The target is a TLDc domain-containing protein from the Glomeraceae, a family of fungi, and the sequence shown may be just one domain of it. Its binding site combines a hydrophobic patch on a beta sheet with an exposed strand edge, bordered by charged side chains.

Target sequence: MFHNKCDNKGATIVVAKIANSESIVGGYNPLQWDASDQDKSTYDSFIYLITDEKNIETAKIGYSNGNKYSIRNFSNRGPGFGGGPNLYRDRKGPWHSSFDNYYSSYPEIDDIPVRFEVDDYEVFQVIKK

The starting design is an 82-residue minibinder: QRDRERREANARRVLALALAGPGESTEEERRERQRDRERRLRLLEEEEGLDEDDTEEFEFRDLYSSDEDAPPSSVTFRIPRQ

Folding the sequences together gives this model.
Amino acid sequence: MFHNKCDNKGATIVVAKIANSESIVGGYNPLQWDASDQDKSTYDSFIYLITDEKNIETAKIGYSNGNKYSIRNFSNRGPGFGGGPNLYRDRKGPWHSSFDNYYSSYPEIDDIPVRFEVDDYEVFQVIKK
Amino acid sequence: QRDRERREANARRVLALALAGPGESTEEERRERQRDRERRLRLLEEEEGLDEDDTEEFEFRDLYSSDEDAPPSSVTFRIPRQ
Repeated sequence: MFHNKCDNKGATIVVAKIANSESIVGGYNPLQWDASDQDKSTYDSFIYLITDEKNIETAKIGYSNGNKYSIRNFSNRGPGFGGGPNLYRDRKGPWHSSFDNYYSSYPEIDDIPVRFEVDDYEVFQVIKK
Repeated sequence: QRDRERREANARRVLALALAGPGESTEEERRERQRDRERRLRLLEEEEGLDEDDTEEFEFRDLYSSDEDAPPSSVTFRIPRQ
């Protein structure tokens, strides 16, 4: 479903509400998704965590270091950001987040759970006019 | 639907924050970036006081939602130019 709807649509932003939490997590892919099973490098992607919507300026934003794992286009997964992984949705539902000094594309954001369900998530196409 | 609109709004806000650039390196730079973050969020929330030449226009177009009841939507908004 993710790939059927989101592949080849240019830049996108992912937003997911963590279940049983007030936190919102996501990522920005400035390139595009595809089902190529190929990683893509970009300095312009980021992942993020919002823990306090009323004070959203406190959101944590982690920018890609430009390594080859910045955007992961696994045909059998949902959105994938970084090695380690930094953030991705497994095909069957759970999201995963971790950090690895060698493989990660994004800085560690401590407050993201290692494994979590979401209430819902959306993928928006981002179109600069 | 209401929850989707909140998530969309939070995504817009994060994009506005992210376009301000990466994190601070000195205390002075942190203070300036914090003030800029607050300014950008205020402008995004109010959509007033900005010249078209000082902003960039974006559209979010709904591609996918895990909520099967969510109708497709799009939202246009402006972010201060870097």

The binder's first helix lies across the patch, while its strand pairs with the target's backbone from Val123 to Lys129. All structures here are predictions, and every effect on binding is computed from them rather than measured. Each design mutates the best one so far, called the baseline.

## Design 1: Glu56Arg

Glu56, on the binder's strand, forms a salt bridge with target Lys128. Reversing its charge is predicted to impair binding. The arginine puts a positive charge beside the lysine, probably turning attraction into repulsion.

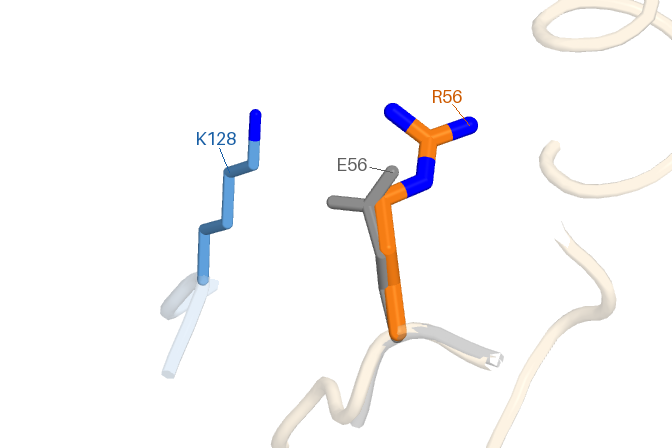
Glu56Arg beside target Lys128, with the old side chain gray, the new one orange and target residues blue. The close-ups each come from a single predicted structure, whose polar contacts are dashed; some don't hold up in repeat predictions, and the text doesn't count them.

## Design 2: Glu24Arg and Phe58Leu

Binder loop residue Glu24 has no consistent contact with the target, whereas strand residue Phe58 rests against target Val126 and Lys128. The pair of mutations scores below the baseline. Arg24 finds no partner either, and Leu58 keeps Lys128 but loses Val126. Reduced packing could explain the drop, though the two effects cannot be separated.

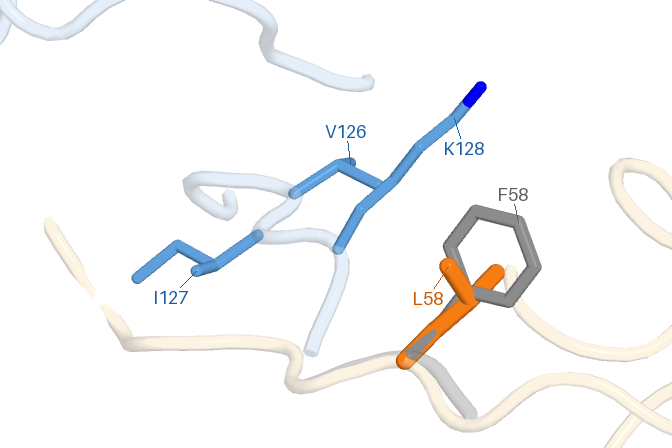
Phe58Leu with target Val126, Ile127 and Lys128.

## Design 3: Leu17His

Leu17, in the binder's first helix, touches target Glu57 and Ile61. With histidine here, predicted affinity decreases. Both contacts survive, but a backbone hydrogen bond from binder Gly21 to target Tyr63 disappears. The polar ring may also be a poorer neighbor for isoleucine.

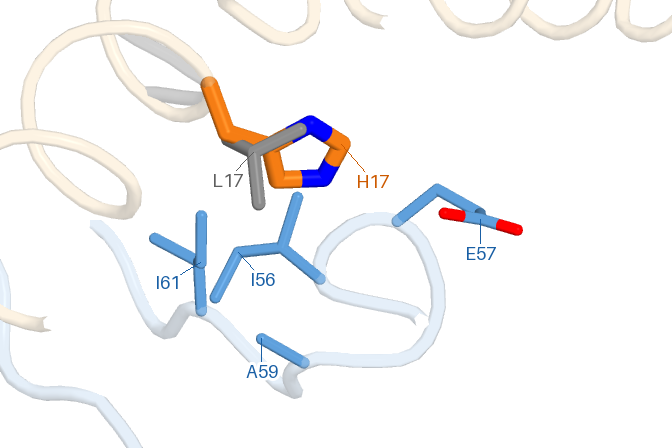
Leu17His near target Ile56, Glu57, Ala59 and Ile61.

## Design 4: Arg7Asn

In the same helix, Arg7 lies against target Val15 and forms salt bridges with Asp120 and Glu122. Asparagine is predicted to be neutral, so the baseline stays. It hydrogen-bonds to both acids and touches target Val15 and Phe124, which plausibly compensates for the missing salt bridges.

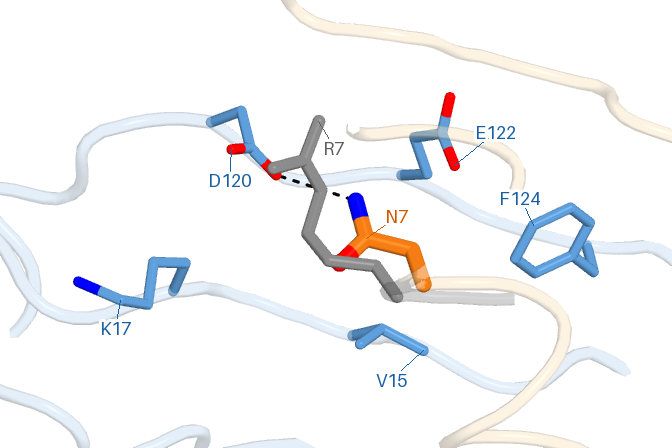
Arg7Asn among target Val15, Lys17, Asp120, Glu122 and Phe124.

## Design 5: Phe60Ser

Phe60 extends from the binder's strand into a cluster of target Ile13, Phe124 and Val126. Replacing it with serine is predicted to impair binding severely. Serine only grazes target Phe124 and Gln125, and is probably too small and polar to cover this hydrophobic surface.

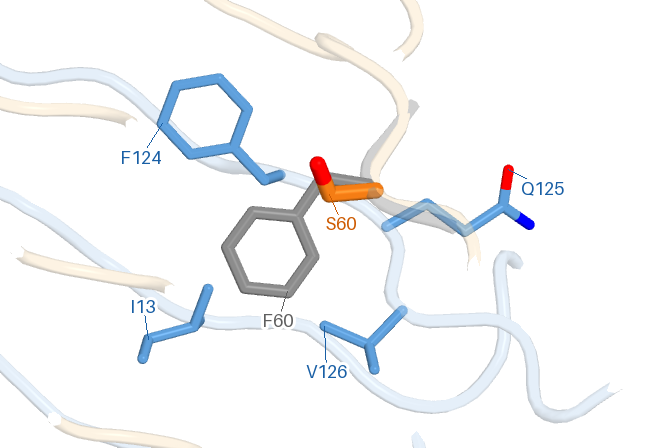
Phe60Ser with target Ile13, Phe124, Gln125 and Val126.

## Design 6: Leu19Ala and Phe58Leu

Binder Leu19 sits in the loop after the first helix without a regular target partner, while Phe58 meets target Val126 and Lys128. This combination is predicted to be deleterious. Ala19 remains unengaged, Leu58 again misses Val126, and binder Leu17 loses target Ile61. Looser packing is a plausible cause, but neither mutation can be blamed individually.

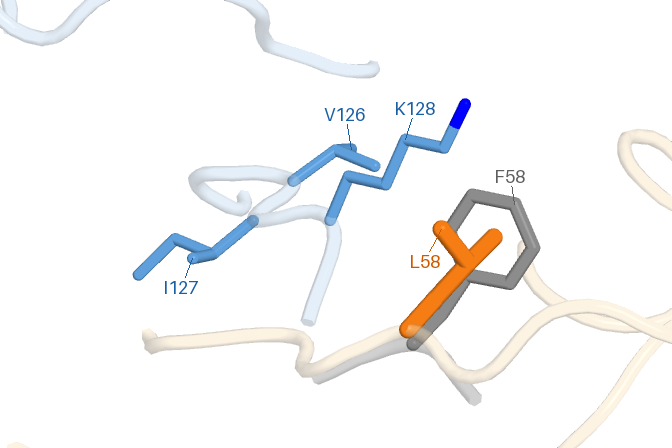
The Phe58Leu mutation beside target Val126, Ile127 and Lys128.

## Design 7: Arg7Trp

Tryptophan replaces binder Arg7, the salt-bridge partner of target Asp120 and Glu122. The design scores about level with the baseline and is not kept. The binder shifts, and the ring lies against target Val15, Ala16, Lys17, Ile24 and both acids. Together with the asparagine result, this suggests that the positive charge is dispensable when other contacts replace it.

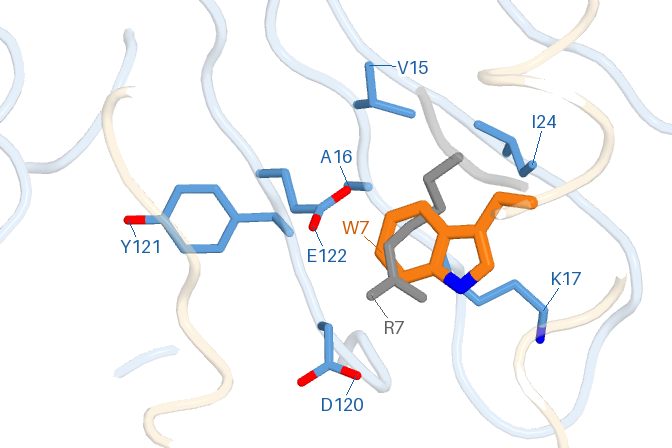
Arg7Trp among target Val15, Ala16, Lys17, Ile24, Asp120 and Glu122.

## Design 8: Ala18Leu and Glu59Val

Binder Ala18 nestles against target Phe46, Ile61 and Tyr63 at the end of the first helix. On the binder's strand, Glu59 touches target Ile127 and forms a salt bridge with Lys129. Predicted affinity decreases sharply when both are mutated.

Leu18 makes no lasting contact, and Val59 keeps the backbone hydrogen bond to Ile127 but loses the salt bridge. Leucine may be too bulky for alanine's niche, and the missing charge may add to the cost.

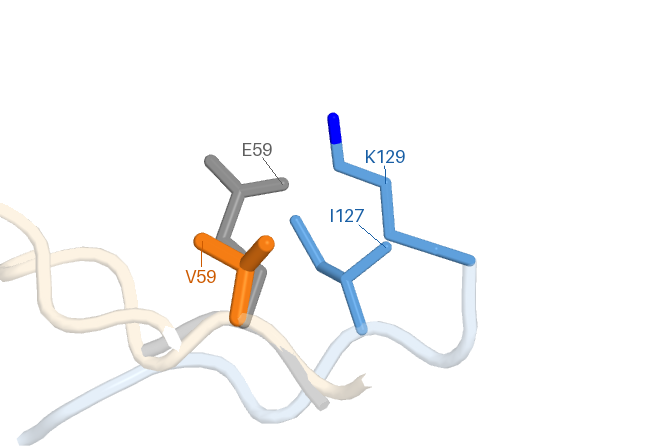
Glu59Val with target Ile127 and Lys129.

## Design 9: Phe58Glu

Glutamate replaces the binder ring that rests on target Val126 and Lys128. The design scores far below the baseline. Its placement on the target is too uncertain for contacts to explain the result, though a charge would be expected to suit the valine surface poorly.

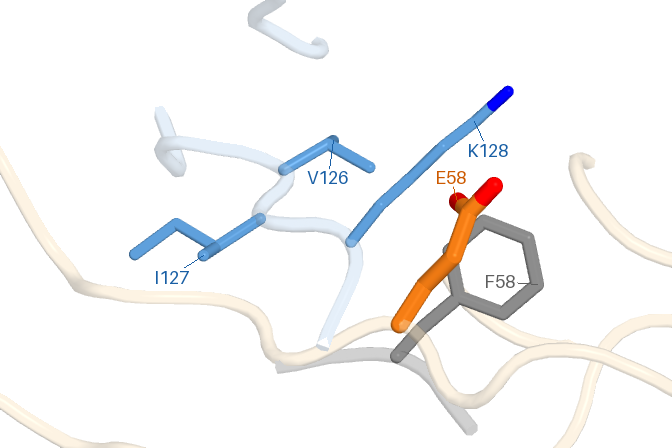
Phe58Glu with target Val126, Ile127 and Lys128.

## Design 10: Leu41Val and Arg61Gly

Leu41, in the binder's second helix, touches target Ile56 and Glu57. Binder Arg61 pairs its backbone with target Gln125 and leans on Ile127. Shortening both is predicted to impair binding. Val41 reaches only Ile56, and Gly61 retains only the backbone bond. Lost packing at either position could matter, as could glycine's tendency to destabilize strands.

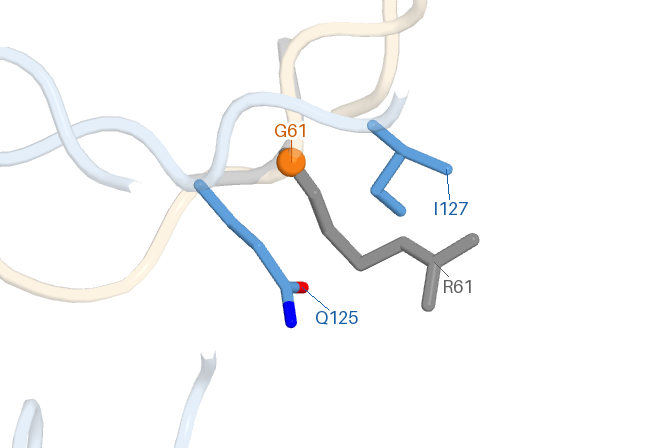
Arg61Gly beside target Gln125 and Ile127.

## Design 11: Val14Leu

Val14, in the binder's first helix, sits on target Phe46, Tyr48 and Ile50. Enlarging it to leucine is predicted to be deleterious. Leu14 trades Ile50 for target Ile61, while binder Asn10 loses Ile50 and binder Leu17 loses Ile61. The longer side chain seems to disturb the fit of its neighbors.

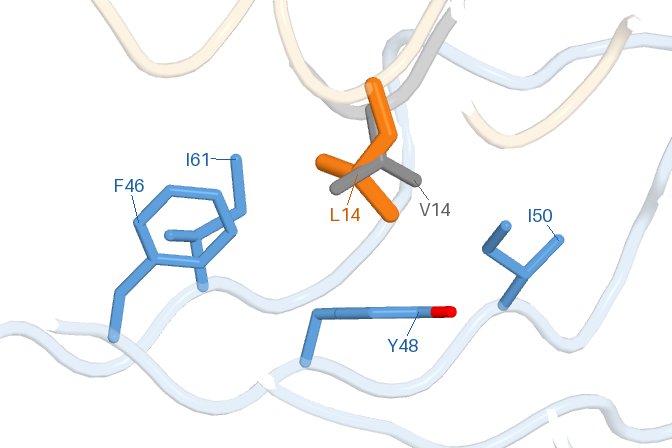
Val14Leu among target Phe46, Tyr48, Ile50 and Ile61.

## Design 12: Phe58Leu and Asp62Thr

On the binder's strand, Phe58 contacts target Val126 and Lys128, and Asp62 lies against target Phe124. Together the mutations are predicted to improve binding, and both enter the new baseline.

Leu58 touches only Lys128, and Thr62 stays on Phe124. Elsewhere, binder Val14 gains target Ile56, and binder Arg7 moves to target Lys17 and Ile24. Threonine favors strands and may suit an aromatic neighbor better than aspartate does. That would fit the lower scores of the other Phe58Leu pairs, but neither mutation is tested alone.

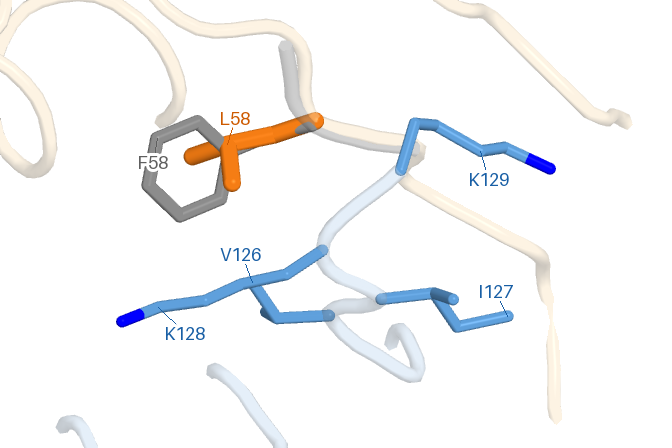
Phe58Leu alongside target Val126, Ile127, Lys128 and Lys129.

## Design 13: Val14Ala

Binder Val14 now touches target Phe46, Tyr48, Ile50, Ile56 and Ile61. With alanine, predicted affinity decreases steeply. The remaining methyl group just brushes Phe46, probably leaving the patch underfilled. Since leucine also scores lower, valine appears to be a close match in size and shape.

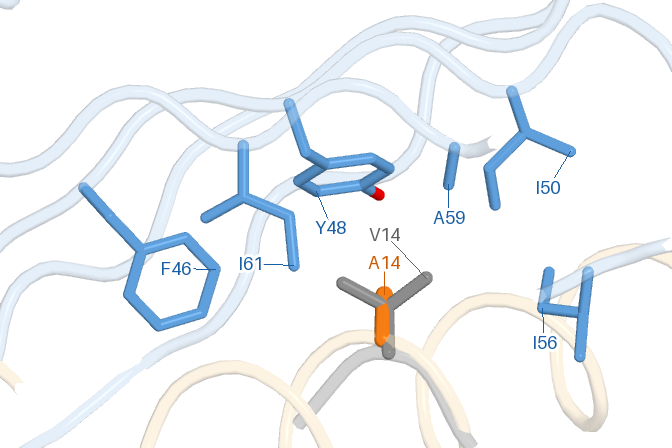
Val14Ala among target Phe46, Tyr48, Ile50, Ile56 and Ile61.

## Design 14: Arg13Phe and Ser66Tyr

Binder helix residue Arg13 leans on target Ile56, and Ser66, just beyond the binder's strand, hydrogen-bonds to the backbone of target Tyr121. The two aromatic replacements score far below the baseline. Phe13 loses its hold on the target, while Tyr66 lies against target Asp120 and Glu122 without the Tyr121 bonds. A ring may not fit serine's close polar niche, although either mutation could drive the loss.

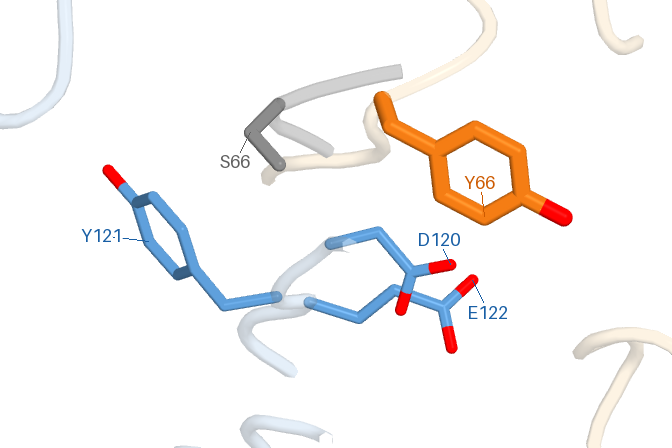
Ser66Tyr beside target Asp120, Tyr121 and Glu122.

## Design 15: Leu19Ala and Ala20Gly

In this baseline, binder loop residue Leu19 touches target Tyr28, while its neighbor Ala20 has no stable contact. Trimming both is predicted to impair binding, and the pair is not kept. Neither new residue engages the target, and binder Val14 loses target Ile56. Removing a hydrophobic contact while making the loop more flexible may leave it poorly anchored.

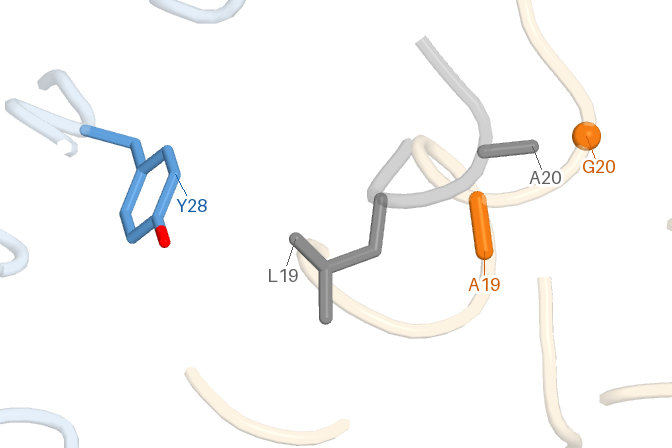
Leu19Ala and Ala20Gly with target Tyr28.

## Design 16: Ala20Gly

Here only binder Ala20, which lacks a regular target partner, is mutated. Predicted affinity increases greatly, and this design becomes the baseline.

The binder settles into a different pose, with a backbone hydrogen bond between Gly20 and target Glu53. Binder Arg7 moves to target Tyr43 and Tyr63, binder Ala11 meets target Phe46, and binder Leu19 lies against target Ile50 and the loop from Glu53 to Ile56. Glycine's backbone freedom probably permits this arrangement. The previous design differs only in having Ala19, so the benefit appears to depend on the leucine.

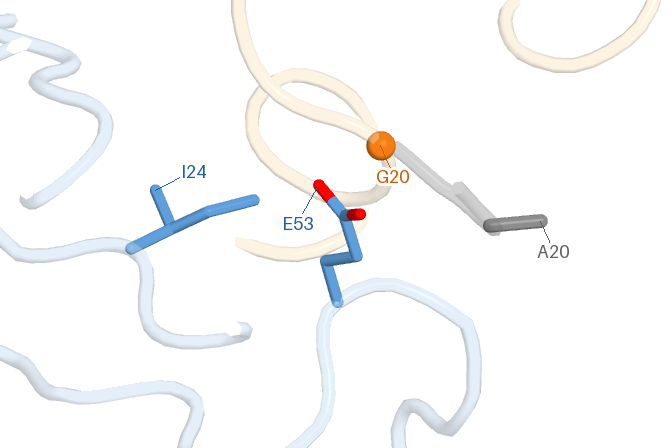
Ala20Gly near target Ile24 and Glu53, with the old binder laid onto the new pose.

## Design 17: Gly20His and Tyr64Glu

Binder Gly20 bonds to target Glu53, and binder strand residue Tyr64 lies among target Met1, Lys5, Cys6, Tyr121 and Val123. Mutating both is predicted to be strongly deleterious.

His20 loses the Glu53 bond, and the pose shifts, returning binder Arg7 to target Val15 and Asp120. Glu64 keeps its backbone pairing with Val123 and gains a salt bridge to target Arg89, but leaves Met1 and Cys6. Both a less flexible loop and the missing aromatic ring could contribute.

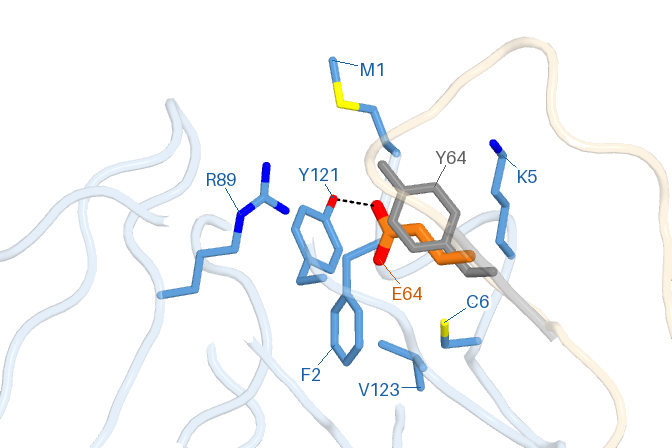
Tyr64Glu among target Met1, Phe2, Lys5, Cys6, Arg89, Tyr121 and Val123.

## The final design

Design 16 is the best overall, carrying Ala20Gly, Phe58Leu and Asp62Thr. It scores far above the starting design, and its interface is predicted with confidence.

Final sequence: QRDRERREANARRVLALALGGPGESTEEERRERQRDRERRLRLLEEEEGLDEDDTEELEFRTLYSSDEDAPPSSVTFRIPRQ

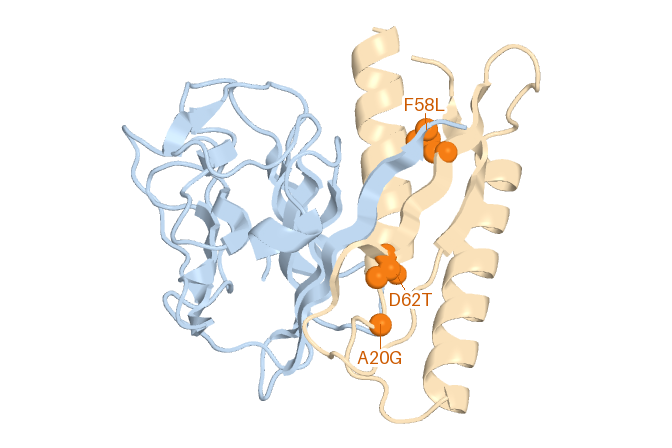
The final complex, with the target pale blue, the binder pale orange and side chains that differ from the start as orange spheres.

## What this target wants from a binder

The predictions favor a binder strand paired with the target's edge from Val123 to Lys129. It does best with a large hydrophobic residue, Phe60, over target Ile13, Phe124 and Val126, and a nonpolar side chain at binder position 58. Binder Glu56 and Glu59 complement target Lys128 and Lys129. At the other end, the favored binder has Thr62, packing from Leu63 and Tyr64, and a small hydrogen-bonding Ser66 against target Tyr121, although none of these is tested alone.

On the helix side, the predictions favor binder Val14 over target Phe46 and Tyr48, with Ala11, Leu15, Leu17 and Ala18 completing the binder's hydrophobic face. The following binder loop does best with Leu19 for packing and Gly20 for a backbone bond to target Glu53. Binder position 7 accepts quite different side chains, at least in the starting pose.

The clearest things to avoid in the binder are a positive charge at 56, an acid at 58, a small polar residue at 60, histidine at 17, a larger or smaller residue at 14, and trimming Leu19 beside Gly20. Paired mutations also suggest caution with bulky residues at 13, 18, 20 and 66, glycine within the strand, and an acid at 64.